Side-chain recognition between a minibinder and a sterol-binding domain

The target, a sterol-binding domain protein from Bacillota: MQFTEMLEKVRAGTESASVDGEPVFQFALSGDNGGDFYISVANGKGEVSEGQAEDADVTIEMSDENFNKLLHGKLNATTAFMVGKIKIKGDLSLAMKLQSLLG

The starting design, a 76-residue minibinder: NNNSNSIFKILLSAIADIAIAAYALKKYLKKHGIDEEEVLEAAEEGDEDKIDYLLELLRKAMRDYEKEQSGADDDQ

Here is the predicted structure of the unmutated complex.
């Protein structure tokens, strides 16, 4: 899957987000179809931007292949994190607030 | 219902789960005096024994986290 196709899928879904605050989540995808993008979540709306954010609150790193699996429900996120396939850095409290967003 | 779920919502759920696991693990490692570097090295080595060790750590860390959230302290 191409990086731009992955971004389109993420962007298409941003309208269903609802979260308190204005967190910024940086993604760094490795691999031939990787790239950098970030998600800004504000007032129940998500925006996807290509590139690197100036002040990301959280950075998530994984391969383009694992990101694609994650989007299609083929990767267990917590297992992948634990075994080093996904790395997360930054303000974990902000990332955890996404759980309330889904409720 | 799943037709109203978006890929974005799935992604945010995964990020929240990862963050909770990372938070729970960090707290567990600190509580038990386990060096974060050893956990990272085990993940980099990635053999079957290391993976089993890591998944057991995660399970214990998540159990402690869930007890703190569920009000298990009300019995104590």

The site is a largely hydrophobic groove. Binder helix 1 runs from target Lys9 and Gly13, over a floor containing Phe27 and Ile60, to Phe81 and Met96. Binder helices 2 and 3 meet the target's rim around Thr78, Met82 and Val83. All structures and binding changes here are computed predictions, unconfirmed by measurement. Each mutant is compared with the baseline, the best design so far, initially the starting sequence.

1. I7D/L58S/Y65I is expected to hurt binding badly. Asp7 forms a salt bridge with target Lys9 but gives up Leu71. Ser58 loses target Thr78, Ile65 loses the tyrosine's contact with Met96, and binder Ala21 leaves Thr78. The new charge pair apparently cannot offset the combined changes, and the baseline stands.

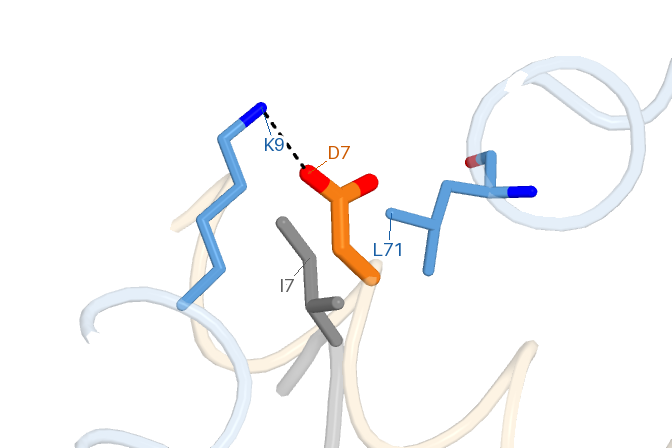
I7D beside target Lys9 and Leu71, with the old side chain gray, the new one orange and target residues blue. Throughout, dashed lines are the polar contacts of just the one model drawn; the discussion ignores those that don't recur across predictions.

2. F8Y/I10V/K26S is expected to make little difference. Tyr8 hydrogen-bonds to the backbone of target Gly46 but loses Ala17, perhaps an even trade. Position 10 still only grazes the target, and position 26 stays clear of it. None is retained.

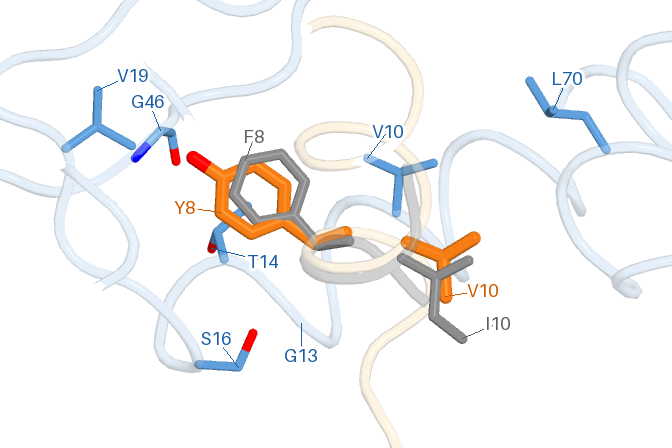
F8Y and I10V near target Gly13, Thr14, Gly46 and Leu70.

3. For I7M/Y23R/V39P, predicted binding holds steady. Met7 exchanges target Leu71 for His72, while Arg23 keeps Met96 and adds a hydrogen bond to Ser93. Pro39, like valine, merely brushes target Met82. The baseline remains.

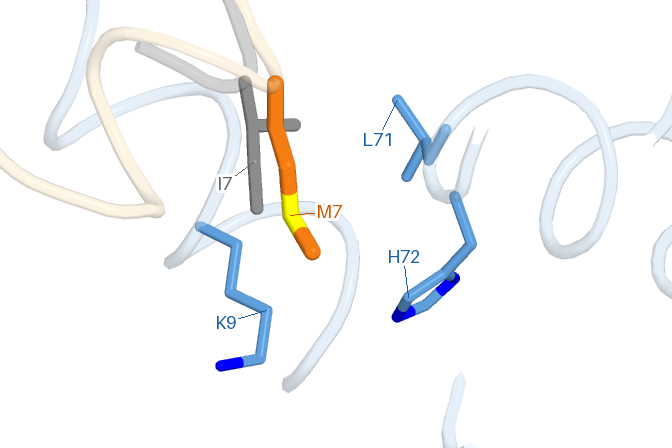
I7M with target Lys9, Leu71 and His72.

4. K26R/L57F/L58K is expected to hurt severely. Arg26 reaches target Leu92 and Lys58 hydrogen-bonds to the backbone of Phe81. However, binder positions 25, 54 and 57 all lose target Met82, and positions 21 and 58 lose Thr78. Disturbed packing along this rim probably outweighs the gains, and the mutant is dropped.

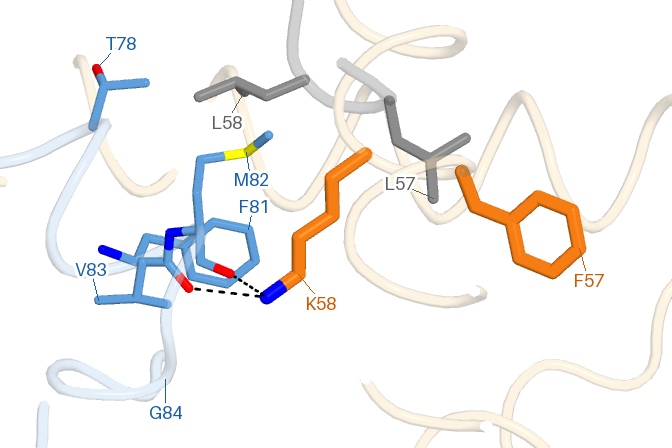
L58K and L57F near target Thr78, Phe81 and Met82.

5. K9V/L54V/L55F is also expected to hurt greatly. Val9 gains target Leu102, Phe55 gains Met82, and Val54 keeps Met82. Yet binder Leu11 loses target Leu71 and Ala21 loses Thr78. Reshaping helix 3 may unsettle helix 1, although no single mutation can be blamed. The baseline is unchanged.

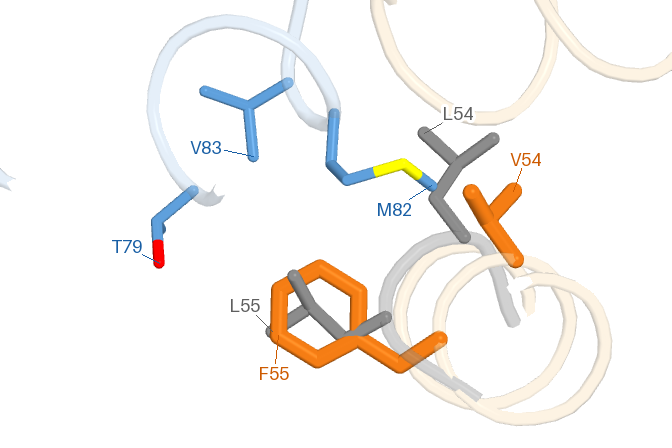
L55F and L54V beside target Thr79, Met82 and Val83.

6. L11I/I18T/D73G is expected to be neutral. Ile11 keeps leucine's partners, target Val10, Phe27, Phe67 and Leu71. The smaller Thr18 loses target Ala77 but holds Phe81, Ile86 and Ile88, possibly through its methyl group. Position 73 remains outside the interface. Nothing carries forward.

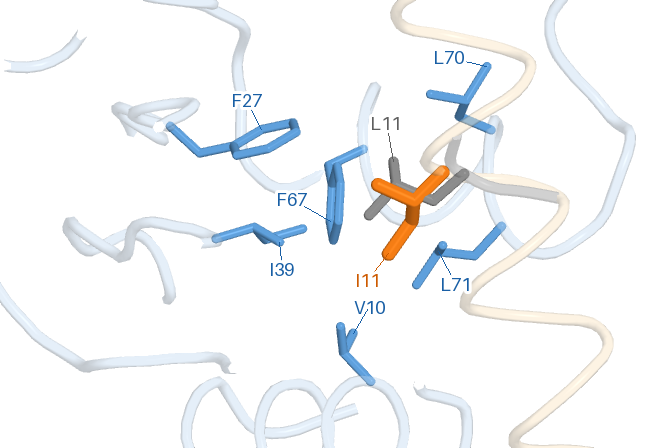
L11I among target Val10, Phe27, Phe67 and Leu71.

7. No appreciable change is predicted for I7V/F8Y/I15V. Val7 adds target Val10, Tyr8 loses Gly46, and Val15 adds Phe25 while retaining Phe27, Ile60 and Leu98. The groove seems to accept a slightly shorter branched side chain, but the baseline stays.

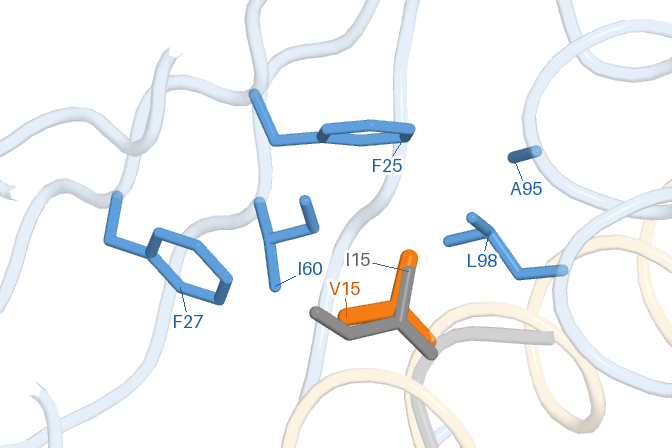
I15V among target Phe25, Phe27, Ile60 and Leu98.

8. L12V/D17G/A22V is expected to hurt. Val12 adds target Leu102, Gly17 still skims Thr78, and Val22 keeps Phe81 and Leu92. Binder Ala21 loses target Phe81, and Leu57 loses Met82. Glycine may weaken the helix, or Val22 may crowd its neighbors; the mutant cannot distinguish these causes and is set aside.

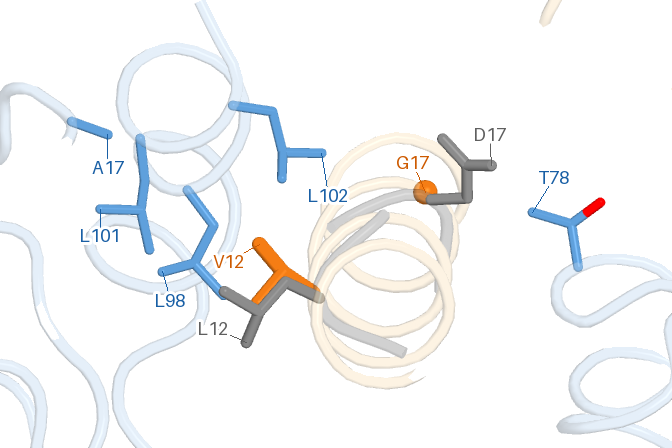
L12V and D17G near target Thr78, Leu98 and Leu102.

9. With F8L/K9E/I18T, expected binding stays level. Leu8 keeps target Gly13, Thr14 and Ala17 without reaching Ile39 or Gly46, suggesting that a ring is dispensable here. Glu9 remains peripheral, and Thr18 again loses only target Ala77. The baseline holds.

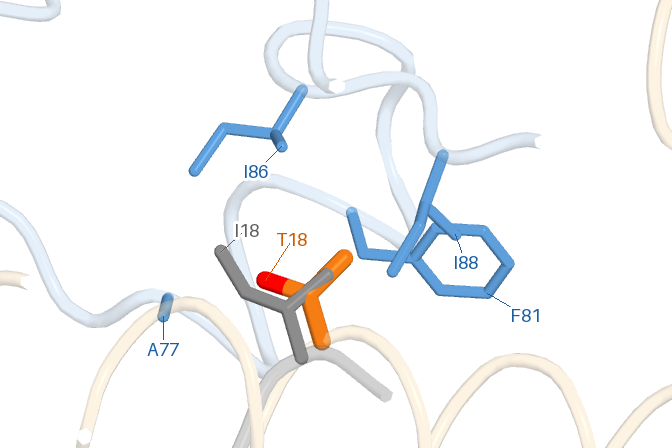
I18T with target Ala77, Phe81, Ile86 and Ile88.

10. L11I alone is expected to neither help nor hurt. Isoleucine retains target Val10, Phe27 and Leu71, though here it misses Phe67. Either isomer apparently fills this hydrophobic pocket adequately, so leucine stays.

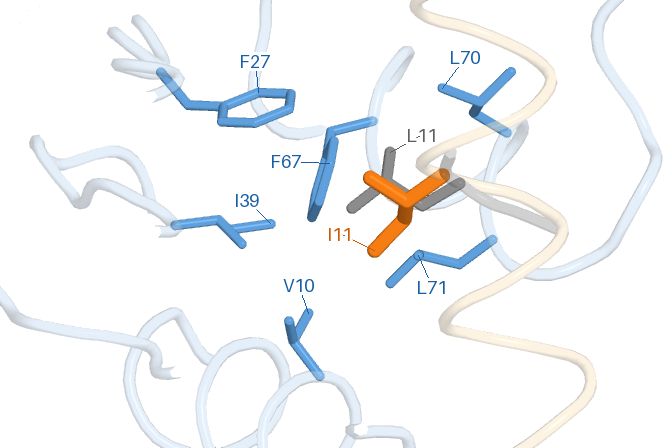
L11I beside target Val10, Phe27, Phe67 and Leu71.

11. I7V alone is likewise expected to be neutral. Valine keeps target Lys9 and trades Leu71 for Val10. Binder Phe8 loses target Gly46, evidently at little cost. Ile7 is kept.

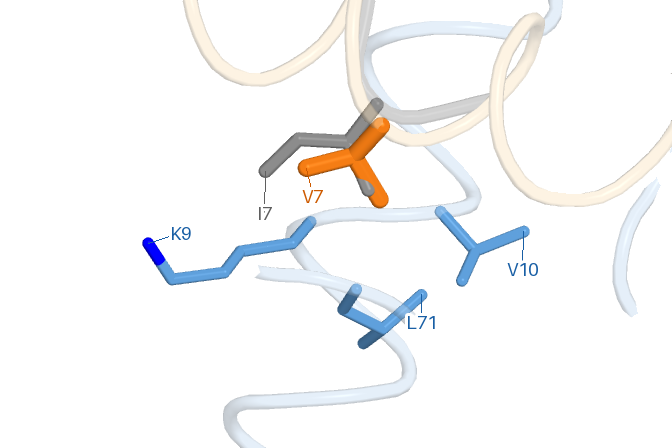
I7V beside target Lys9, Val10 and Leu71.

12. L12I leaves predicted binding about where it was. Isoleucine adds target Leu101 and Leu102 to the existing contact with Leu98. Extra contact at the end of the target chain seems to earn little, and the mutation is not adopted.

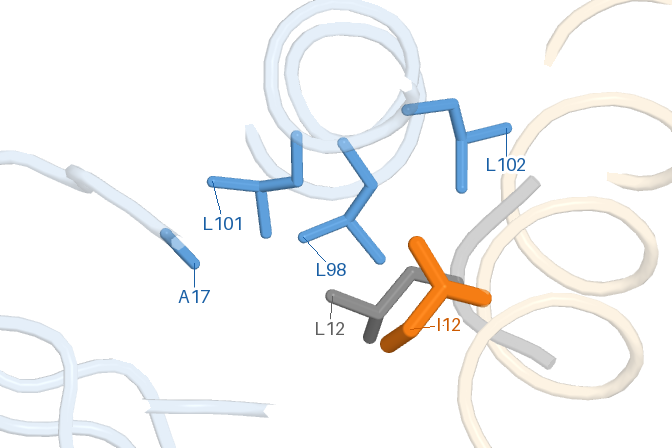
L12I near target Leu98, Leu101 and Leu102.

13. V39A is expected to hurt substantially. Valine only brushes target Met82, and alanine makes no lasting contact. Elsewhere, binder Ala21 loses target Thr78 and Leu57 loses Met82. The effect is probably indirect: valine, or the similarly sized proline of mutant 3, may brace the binder's helices where alanine leaves a gap. Val39 stays.

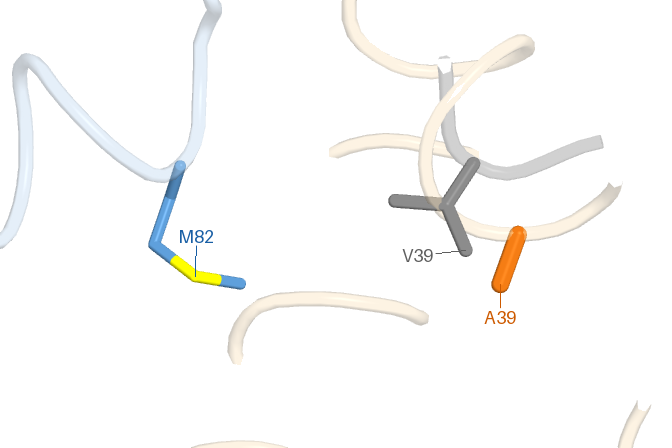
V39A near target Met82.

14. L54Y/L55I/L58Y is expected to hurt heavily. Both tyrosines touch target Met82, Tyr58 swaps Thr78 for Phe81, and Ile55 remains marginal. Binder Leu25 and Leu57 lose target Met82, and Ala21 loses Thr78. The bulky rings may displace neighboring side chains from the rim. The baseline is kept.

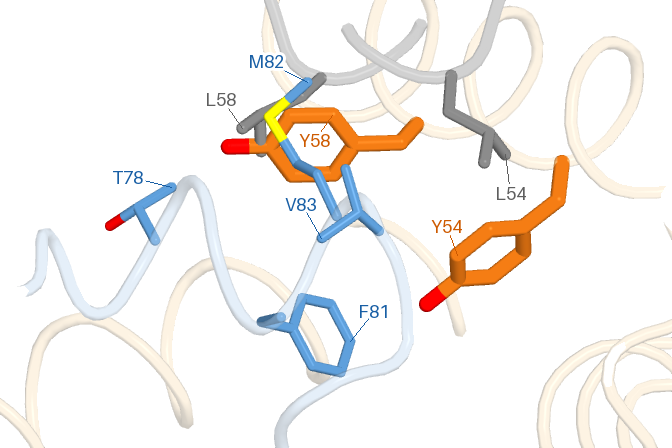
L58Y and L54Y against target Thr78, Phe81 and Met82.

15. L25F is expected to hurt. Leucine contacts both target Phe81 and Met82, whereas phenylalanine keeps only Met82, which binder Leu57 also loses. A flat, rigid ring seems to fit this junction less well, so Leu25 remains.

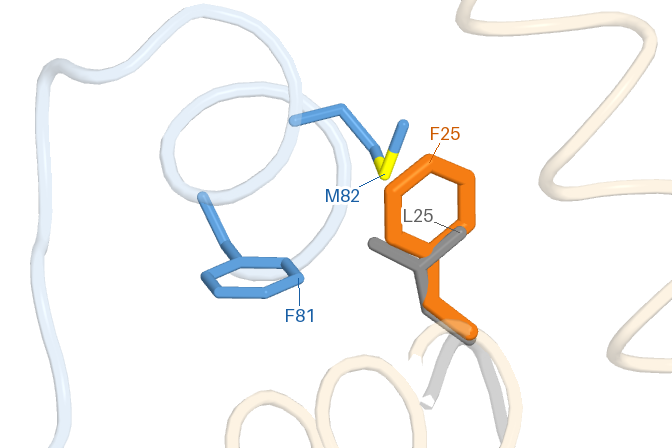
L25F beside target Phe81 and Met82.

16. A14I/A19K/L54F is expected to hurt sharply. The complex cannot be modeled reliably, so its contacts are unknown. In the baseline, Ala14 sits against target Leu70, Ala19 against Ala95 and Met96, and Leu54 against Met82. Enlarging all three, and putting a charge in the groove, plausibly prevents seating. The mutant is discarded.

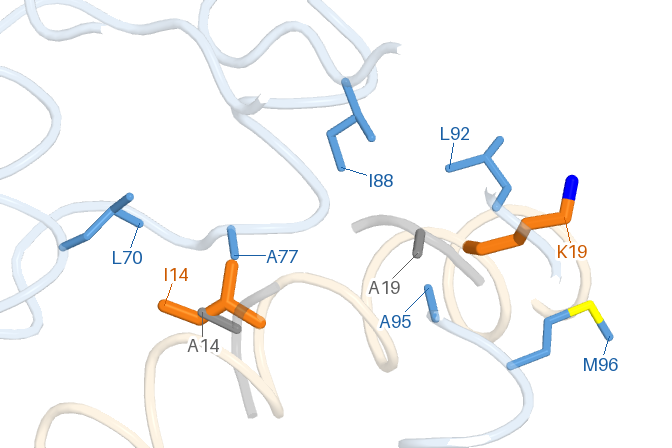
A19K and A14I with target Leu70, Ala95 and Met96.

17. F8Y/I10R/A43V is expected to help. Whereas Ile10 only grazes the target, Arg10 hydrogen-bonds to the backbone of Leu71 and lies against Gly73. Val43 keeps target Val83, and Tyr8 loses Ile39 and Gly46. Arginine suits the exposed carbonyls near a helix end, making it a plausible contributor, but its effect is not isolated. This mutant becomes the baseline.

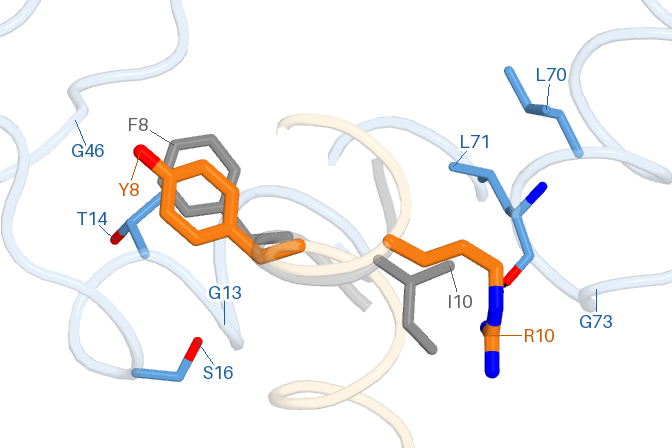
F8Y and I10R near target Gly13, Thr14, Leu71 and Gly73.

18. L58G, made on that baseline, is expected to help further. Glycine gives up target Thr78 and scarcely reaches Met82. Binder Leu54 shifts from target Met82 to Val83, Leu55 joins it, and Val43 gains Gly84, while Leu57 loses Met82. Removing the side chain may let helix 3 settle differently. Serine here accompanies a predicted loss in mutant 1, but with other mutations and another baseline, so smallness alone is no established rule. L58G is retained.

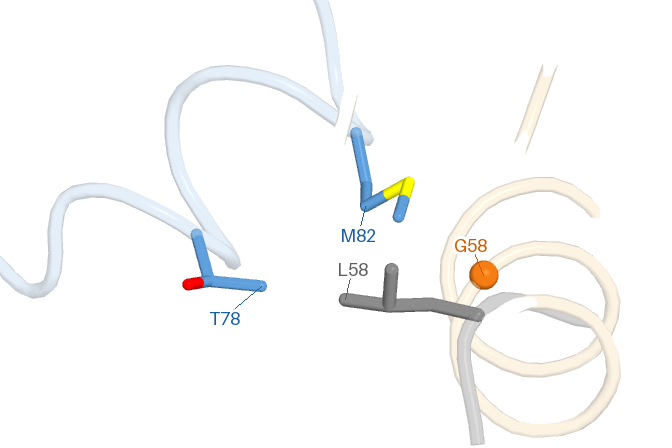
L58G beside target Thr78 and Met82.

The best design overall carries F8Y/I10R/A43V/L58G and is predicted to bind far better than the start, with a confidently modeled interface.

Its sequence: NNNSNSIYKRLLSAIADIAIAAYALKKYLKKHGIDEEEVLEAVEEGDEDKIDYLLELGRKAMRDYEKEQSGADDDQ

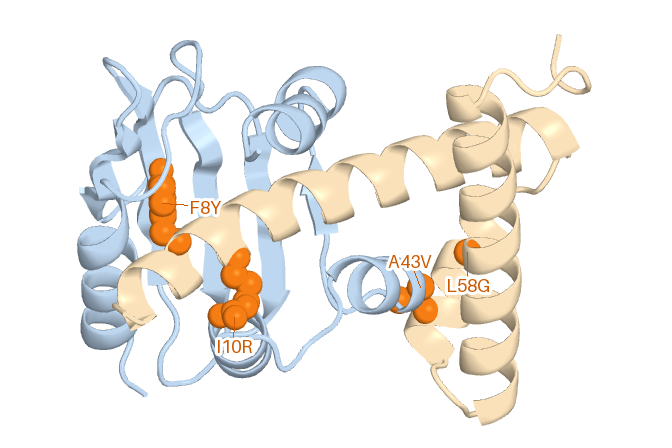
The final complex, with the target pale blue, the binder pale orange and the side chains that differ from the start as orange spheres.

The predictions favor a helix that fills the groove with aliphatic side chains: leucine or isoleucine at binder position 11 against target Phe27 and Leu71, isoleucine or valine at 15 against Phe27 and Ile60, and isoleucine or threonine at 18 against Phe81. Alanines at 14, 19, 21 and 22 appear to suit the close approaches, and Leu25 spans target Phe81 and Met82. Binder positions 7, 8 and 12 tolerate several hydrophobic side chains, while Arg10 offers a hydrogen bond to the target backbone at the edge.

At the rim, the predictions favor Val39 as a likely brace, Leu54 and Leu55 against target Val83, and, alongside Val43, Gly58, with binder Met62 covering target Thr78 and Met82. They disfavor alanine at 39, phenylalanine at 25, and combinations that add aromatic bulk to helix 3 or enlarge the groove-facing alanines. A recurring warning is the loss of binder Ala21 from target Thr78, which accompanies every large predicted setback with a reliable model, even when a new salt bridge or hydrogen bond forms.